A binder for this bacterial glycosyltransferase 2-like domain-containing protein faced a mixed surface, where greasy side chains from helices and strands lay among polar side chains and exposed backbone. Covering the greasy parts can pay, but any polar group buried along the way needs a partner to replace water. The structures and binding effects described here come from computation, not from experiments.

Target sequence: MVSEFLVSVVIPVYNAEKFVERAIKSALAQAEVAEVIVVDDGFGDGAFDICAHMAAIEPKVKHIWHENRANHGAGAARNLGILHASYPYIAFLDADDYYLPNRFKHTKATFLNAPVIPPKNSHI

Starting minibinder, the first baseline: MSKKERREIAKKFLKEYKEILKIKSPHKRTKQSLLLVNTFASKYGIFFNLNQPNPGQAFYFHLLQ

Computed backbone of the complex, before any changes:
């Protein structure tokens, strides 16, 4: 049985009301994507409501934010998304960008055919 | 950023990265590698594309160039 290639997509969101729905939908359109983790780093704009709605209607979409609701920047938002990722491959998509069809086609082929990497520092 | 500064950051990164390489689970090892890379890139203002295979190794070589 071939190992299954499944992707967690992390989308940090800050002031992206105009673009975030397209970003989420483009990730959901990829067959390999098993979850979309939307990390909301901004509050009180329309992006929050869009992300909340998408999470309510799309089982794969998770809408999360920092515990104290303060803006912590894109780096902290990416780390929060990484911590919540449930699937073997973690990809990052900016909220103002989107995937074209077959985004993970070559990535999937590379992953499924890759040799096992030794755990010791053979090349460092 | 100076070459000396990059080498100092690379030494700090490698110290932590070596512990991550001991993790047997490839899934957990990749996750911890991404956390480390993103933390270092953010802390030192280093632009780096996280969407790469083996991001820990790629980041280390990026620091050494």
């Amino acid at each position: 049985m071939v190992s299954e290639f499944l992707v967690s997509v992390v989308i940090p969101v800050y002031n992206a009301e105009k673009f975030v729905e397209r970003a989420i939908k483009s990730a959901l359109a990829q067959a390999e994507v098993a979850e979309v983790i939307v990390v909301d780093d901004g509050f009180g704009d329309g992006a929050f409501d869009i992300c909340a709605h998408m999470a309510a209607i799309e089982p794969k979409v998770k809408h999360i934010w920092h515990e104290n609701r303060a803006n912590h920047g894109a780096g902290a938002a990416r780390n929060l998304g990484i911590l919540h990722a449930s699937y073997p491959y973690i990809a990052f998509l900016d909220a103002d960008d989107y995937y074209l069809p077959n985004r993970f086609k070559h990535t999937k082929a590379t992953f499924l055919n890759a040799p096992v990497i030794p755990p010791k520092n053979s090349h460092i | 950023m100076s070459k000396k500064e990059r080498r100092e950051i690379a030494k700090k990164f490698l110290k932590e990265y070596k512990e991550i390489l001991k993790i047997k689970s490839p899934h957990k090892r990749t996750k911890q590698s991404l956390l480390l890379v993103n933390t270092f890139a953010s802390k030192y203002g280093i632009f780096f594309n996280l969407n790469q295979p083996n991001p820990g190794q790629a980041f280390y070589f990026h620091l050494l160039q």

## Y60F in the third helix

Y60F was predicted to be harmless. The binder's Tyr60 lay against the target's Ile124, and phenylalanine kept that contact while adding Ser122. The hydroxyl apparently mattered little, and the baseline stayed unchanged.

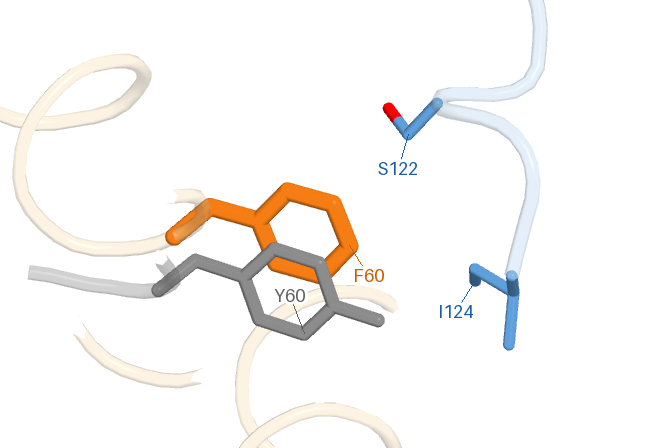
Y60F near Ser122 and Ile124, with the old side chain gray, the new one orange and target residues blue. Throughout, dashed lines are the polar contacts of just the one model drawn; only those that persist from model to model count as bonds in the text.

## T30Y in the second helix

T30Y was predicted to be very helpful and became the new baseline. Thr30 had no steady contact, whereas tyrosine reached the target's Tyr89, Ile90 and Phe111 and hydrogen-bonded to the Ile90 backbone. A long ring with a polar tip plausibly satisfied both sides of this strand's chemistry. The binder's Lys31 also gained a bond to the target's Ile82 backbone, while its Asn51 lost packing against Phe92.

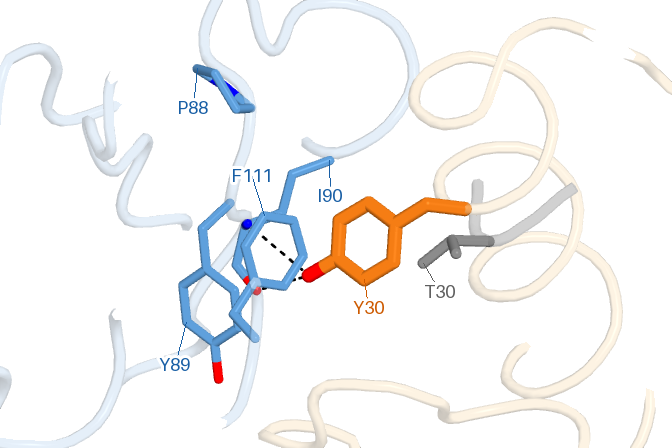
T30Y beside the target's Tyr89, Ile90 and Phe111.

## S42D in the second helix

The prediction for S42D was helpful, so it joined the baseline. Ser42 only grazed the target's Gly75 and Arg78; aspartate settled against Gly75. Its negative charge may have suited the nearby arginine, although no salt bridge appeared.

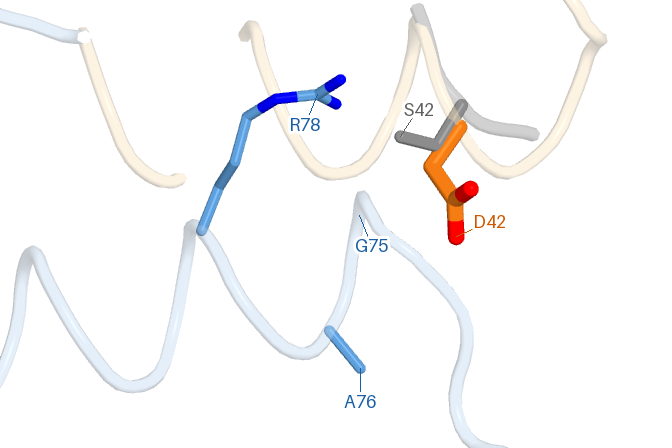
S42D with the target's Gly75, Ala76 and Arg78.

## N54I in the loop

N54I was predicted to be very harmful. The binder's Asn54 had hydrogen-bonded to the target's Pro115 backbone, and the mutant could not be placed reliably. Isoleucine lacks a polar side chain, and its branching may also have strained the loop.

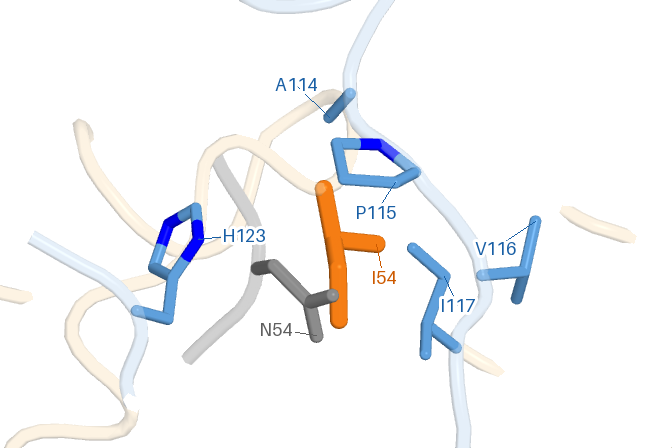
N54I overlaid on the baseline pose, near the target's Ala114, Pro115 and Val116.

## Y30S in the second helix

Y30S came out as strongly harmful in the prediction. Serine merely brushed the target's Pro88, giving up tyrosine's packing and its bond to Ile90, and the binder also lost contact with Ala114 and Val116. A hydroxyl on so short a side chain presumably could not reach the strand.

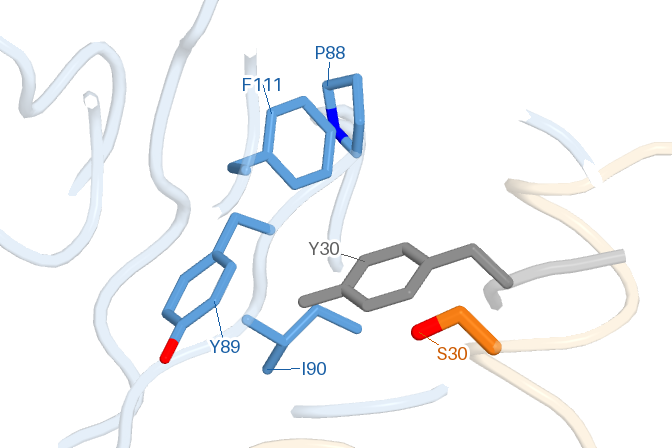
Y30S beside the target's Pro88, Tyr89 and Ile90.

## Y30W in the second helix

Y30W was also predicted to be very harmful. Tryptophan rested on the target's Pro88, Tyr89 and Ile90, but lost Phe111 and the backbone hydrogen bond. Aromatic bulk alone seemed insufficient, pointing to tyrosine's shape and the placement of its hydroxyl.

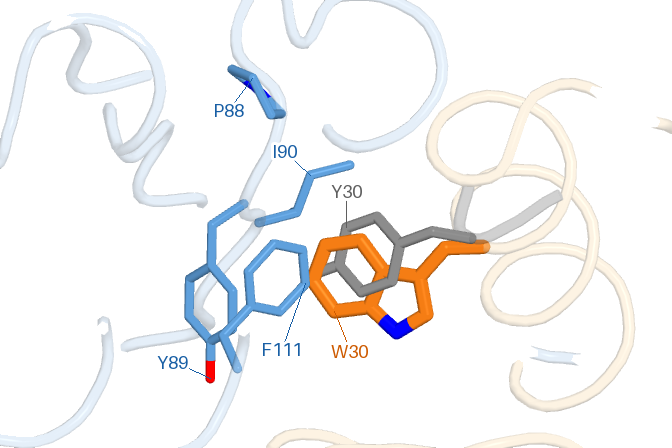
Y30W with the target's Pro88, Tyr89, Ile90 and Phe111.

## L35W in the second helix

A harmful effect was predicted for L35W. The binder's Leu35 nestled against Asn79, Ile82 and Leu83 on a target helix, while tryptophan retained only Asn79. The broad ring probably fitted poorly, and a contact gained between the binder's Leu14 and the target's Ile124 did not compensate.

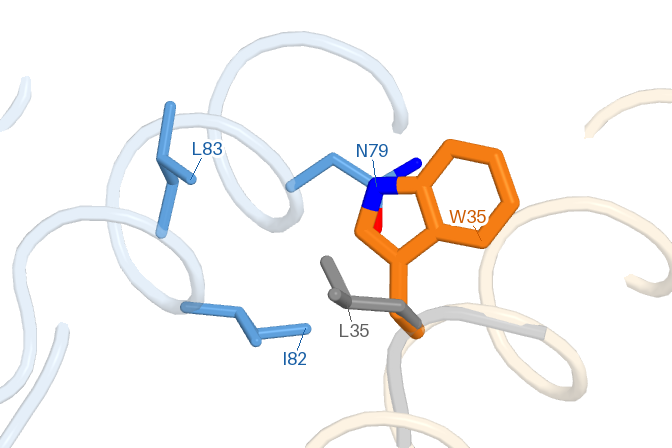
L35W facing the target's Asn79, Ile82 and Leu83.

## Q57E in the third helix

Q57E was predicted to be harmless but was not kept. Gln57 leaned on the target's Pro119, whereas glutamate only skimmed Ile117 and Pro119, and the binder's Arg29 let go of Val116. These peripheral contacts apparently contributed little.

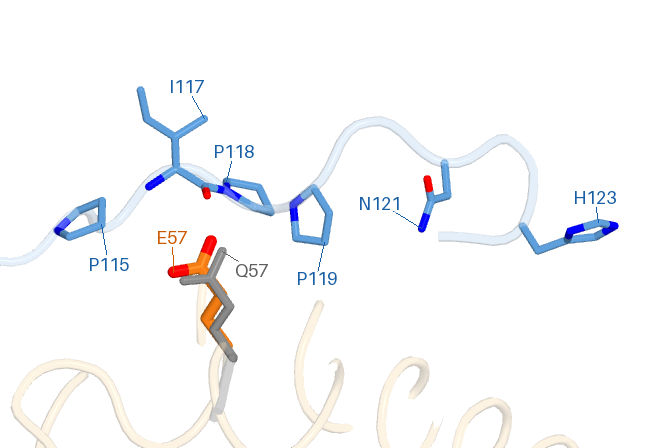
Q57E near the target's Ile117, Pro118 and Pro119.

## P53L in the loop

P53L proved helpful in the prediction and was carried forward. Pro53 had touched the target's Thr110, Phe111 and Ala114. Leucine left Ala114 but added Tyr89, Thr107 and Ile117, likely filling this largely nonpolar patch better.

The pose shifted too. The binder's Tyr30 lost the target's Phe111, Asn54 lost its bond to Pro115, and Arg29 left Val116, so the predicted gain reflected a rearranged interface.

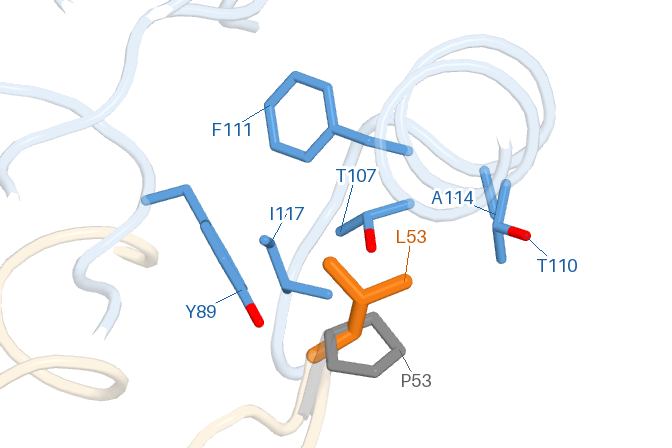
P53L among the target's Tyr89, Thr107, Thr110, Phe111 and Ile117.

## Y30V in the second helix

Y30V was predicted to be severely harmful, leaving no trustworthy binding pose. Tyr30 had still held the target's Tyr89 and Ile90. Valine is shaped much like the original threonine and presumably lacked both the reach and the hydrogen-bonding tip.

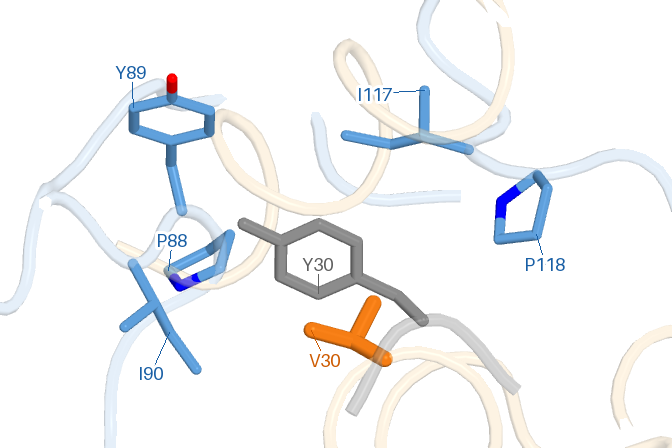
Y30V overlaid on the baseline pose, beside the target's Pro88, Tyr89 and Ile90.

## K31N in the second helix

The K31N substitution was predicted to be harmful. Lys31 lay along the target's Ile82 and Leu83 and bonded to the backbone of Ile82, Leu83 and Ala85. Lysine suits such a helix end, where its amine can meet free carbonyls. Asparagine, probably too short, only brushed Ile82 and Ile90, and the binder's Leu53 lost Thr107.

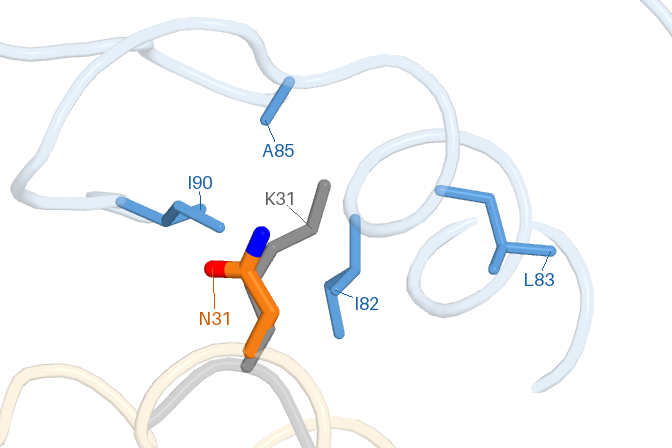
K31N with the target's Ile82, Leu83, Ala85 and Ile90.

## Q57R in the third helix

For Q57R, the prediction was very harmful, with no reliable placement on the target. Gln57 had no steady contact in this baseline, so lost contacts could not explain the result. Since glutamate had been tolerated earlier, arginine's length or positive charge may have been responsible.

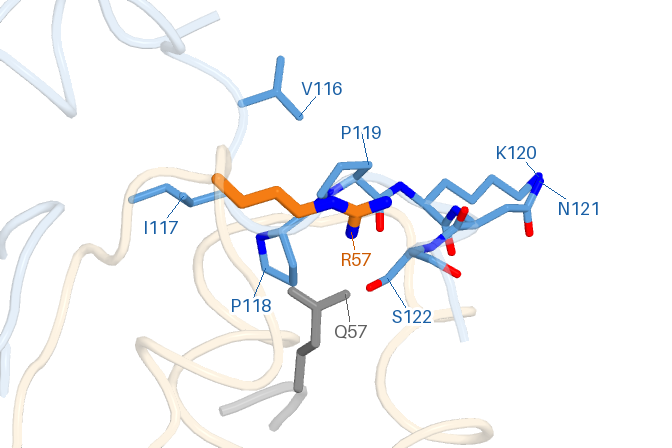
Q57R overlaid on the baseline pose, near the target's Pro118, Pro119 and Lys120.

## Y30D in the second helix

Y30D was predicted to be highly harmful. Aspartate kept none of tyrosine's hold on the target's Tyr89 and Ile90, and the binder's Lys31 and Leu53 lost packing on Leu83 and Thr107, respectively. A short, charged group seemed ill suited to this greasy strand.

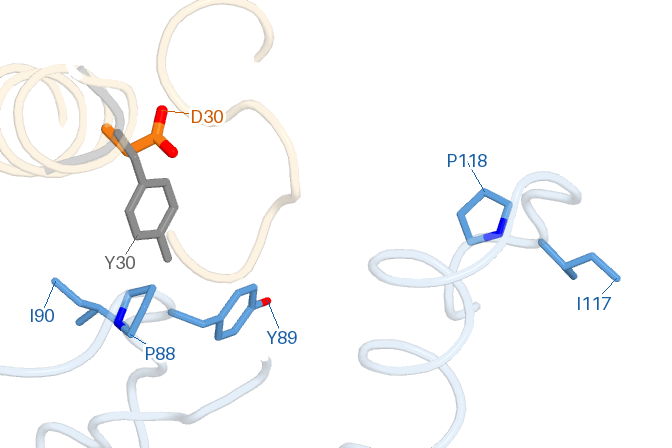
Y30D beside the target's Pro88, Tyr89 and Ile90.

## N51W in the loop

N51W had a very harmful predicted effect. The binder's Asn51 hydrogen-bonded to the target's Phe92 backbone, and with tryptophan no dependable pose emerged. The large ring may have crowded the strand or removed a needed polar partner.

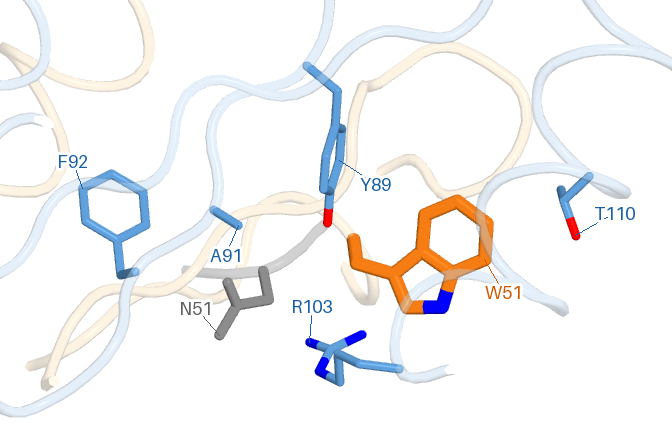
N51W overlaid on the baseline pose, near the target's Ala91, Phe92 and Arg103.

## L53F in the loop

L53F was predicted to be harmless, and leucine stayed in the baseline. Phenylalanine retained the target's Tyr89, Thr107, Thr110 and Phe111 but not Ile117, while the binder's Lys31 lost packing on Leu83. The patch appeared to accept either hydrophobic shape.

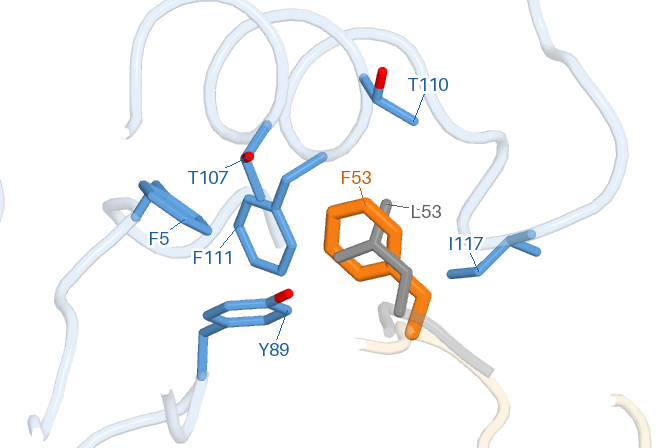
L53F among the target's Tyr89, Thr107, Thr110 and Phe111.

## N38S in the second helix

The N38S mutant was predicted to be harmful. Asn38 rested on the target's Arg78 and hydrogen-bonded to Arg78, Asn79 and the Gly75 backbone. Serine kept only the Asn79 bond, probably because a small hydroxyl cannot span the same partners as an amide. Added contacts with the target's Ile124 did not offset this.

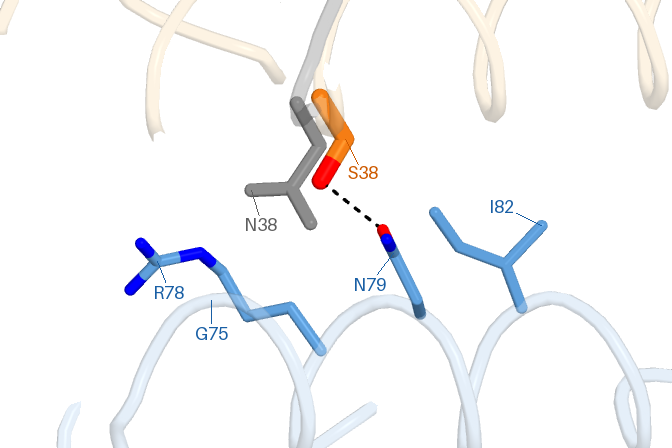
N38S facing the target's Gly75, Arg78 and Asn79.

## N51L in the loop

N51L was predicted to be very harmful, and its position on the target was uncertain. Leucine is near asparagine in size, but its side chain cannot hydrogen-bond. Together with the tryptophan result, this suggested that the bond to the target's Phe92 backbone mattered beyond simple fit.

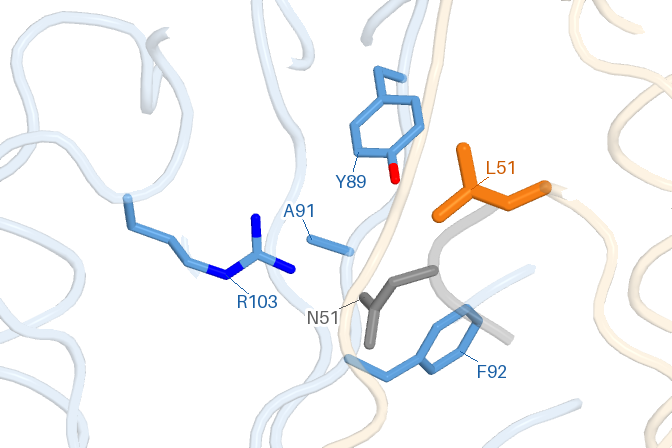
N51L overlaid on the baseline pose, beside the target's Ala91 and Phe92.

## The resulting design and its site

The best design carried T30Y/S42D/P53L. It was predicted to be a large improvement on the start, with a confidently modelled interface.

Final sequence: MSKKERREIAKKFLKEYKEILKIKSPHKRYKQSLLLVNTFADKYGIFFNLNQLNPGQAFYFHLLQ

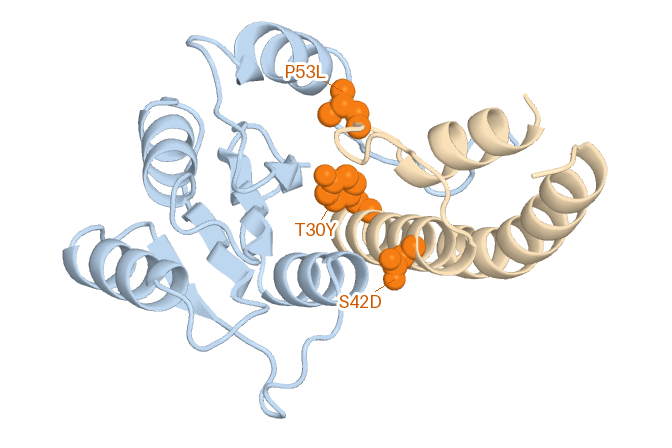
The final complex, with the target pale blue, the binder pale orange and the substituted side chains as orange spheres.

The predictions favored a binder that paired hydrophobic packing with hydrogen bonds to the target's backbone. On the binder's second helix, that meant tyrosine at 30 for the target's Tyr89 and Ile90, lysine at 31 for the helix end around Leu83, and leucine at 35 against Ile82 and Leu83. Asparagine at 38 and aspartate at 42 suited the polar region around Gly75. The binder's loop did best with asparagine at 51 and leucine or phenylalanine at 53. Its Leu34 and Leu50 also covered the target's Phe92, though neither was varied.

The predictions argued against shortening binder positions 30, 31 or 38, placing tryptophan at 30 or 35, replacing the asparagines at 51 or 54 with hydrophobic residues, and putting arginine at 57.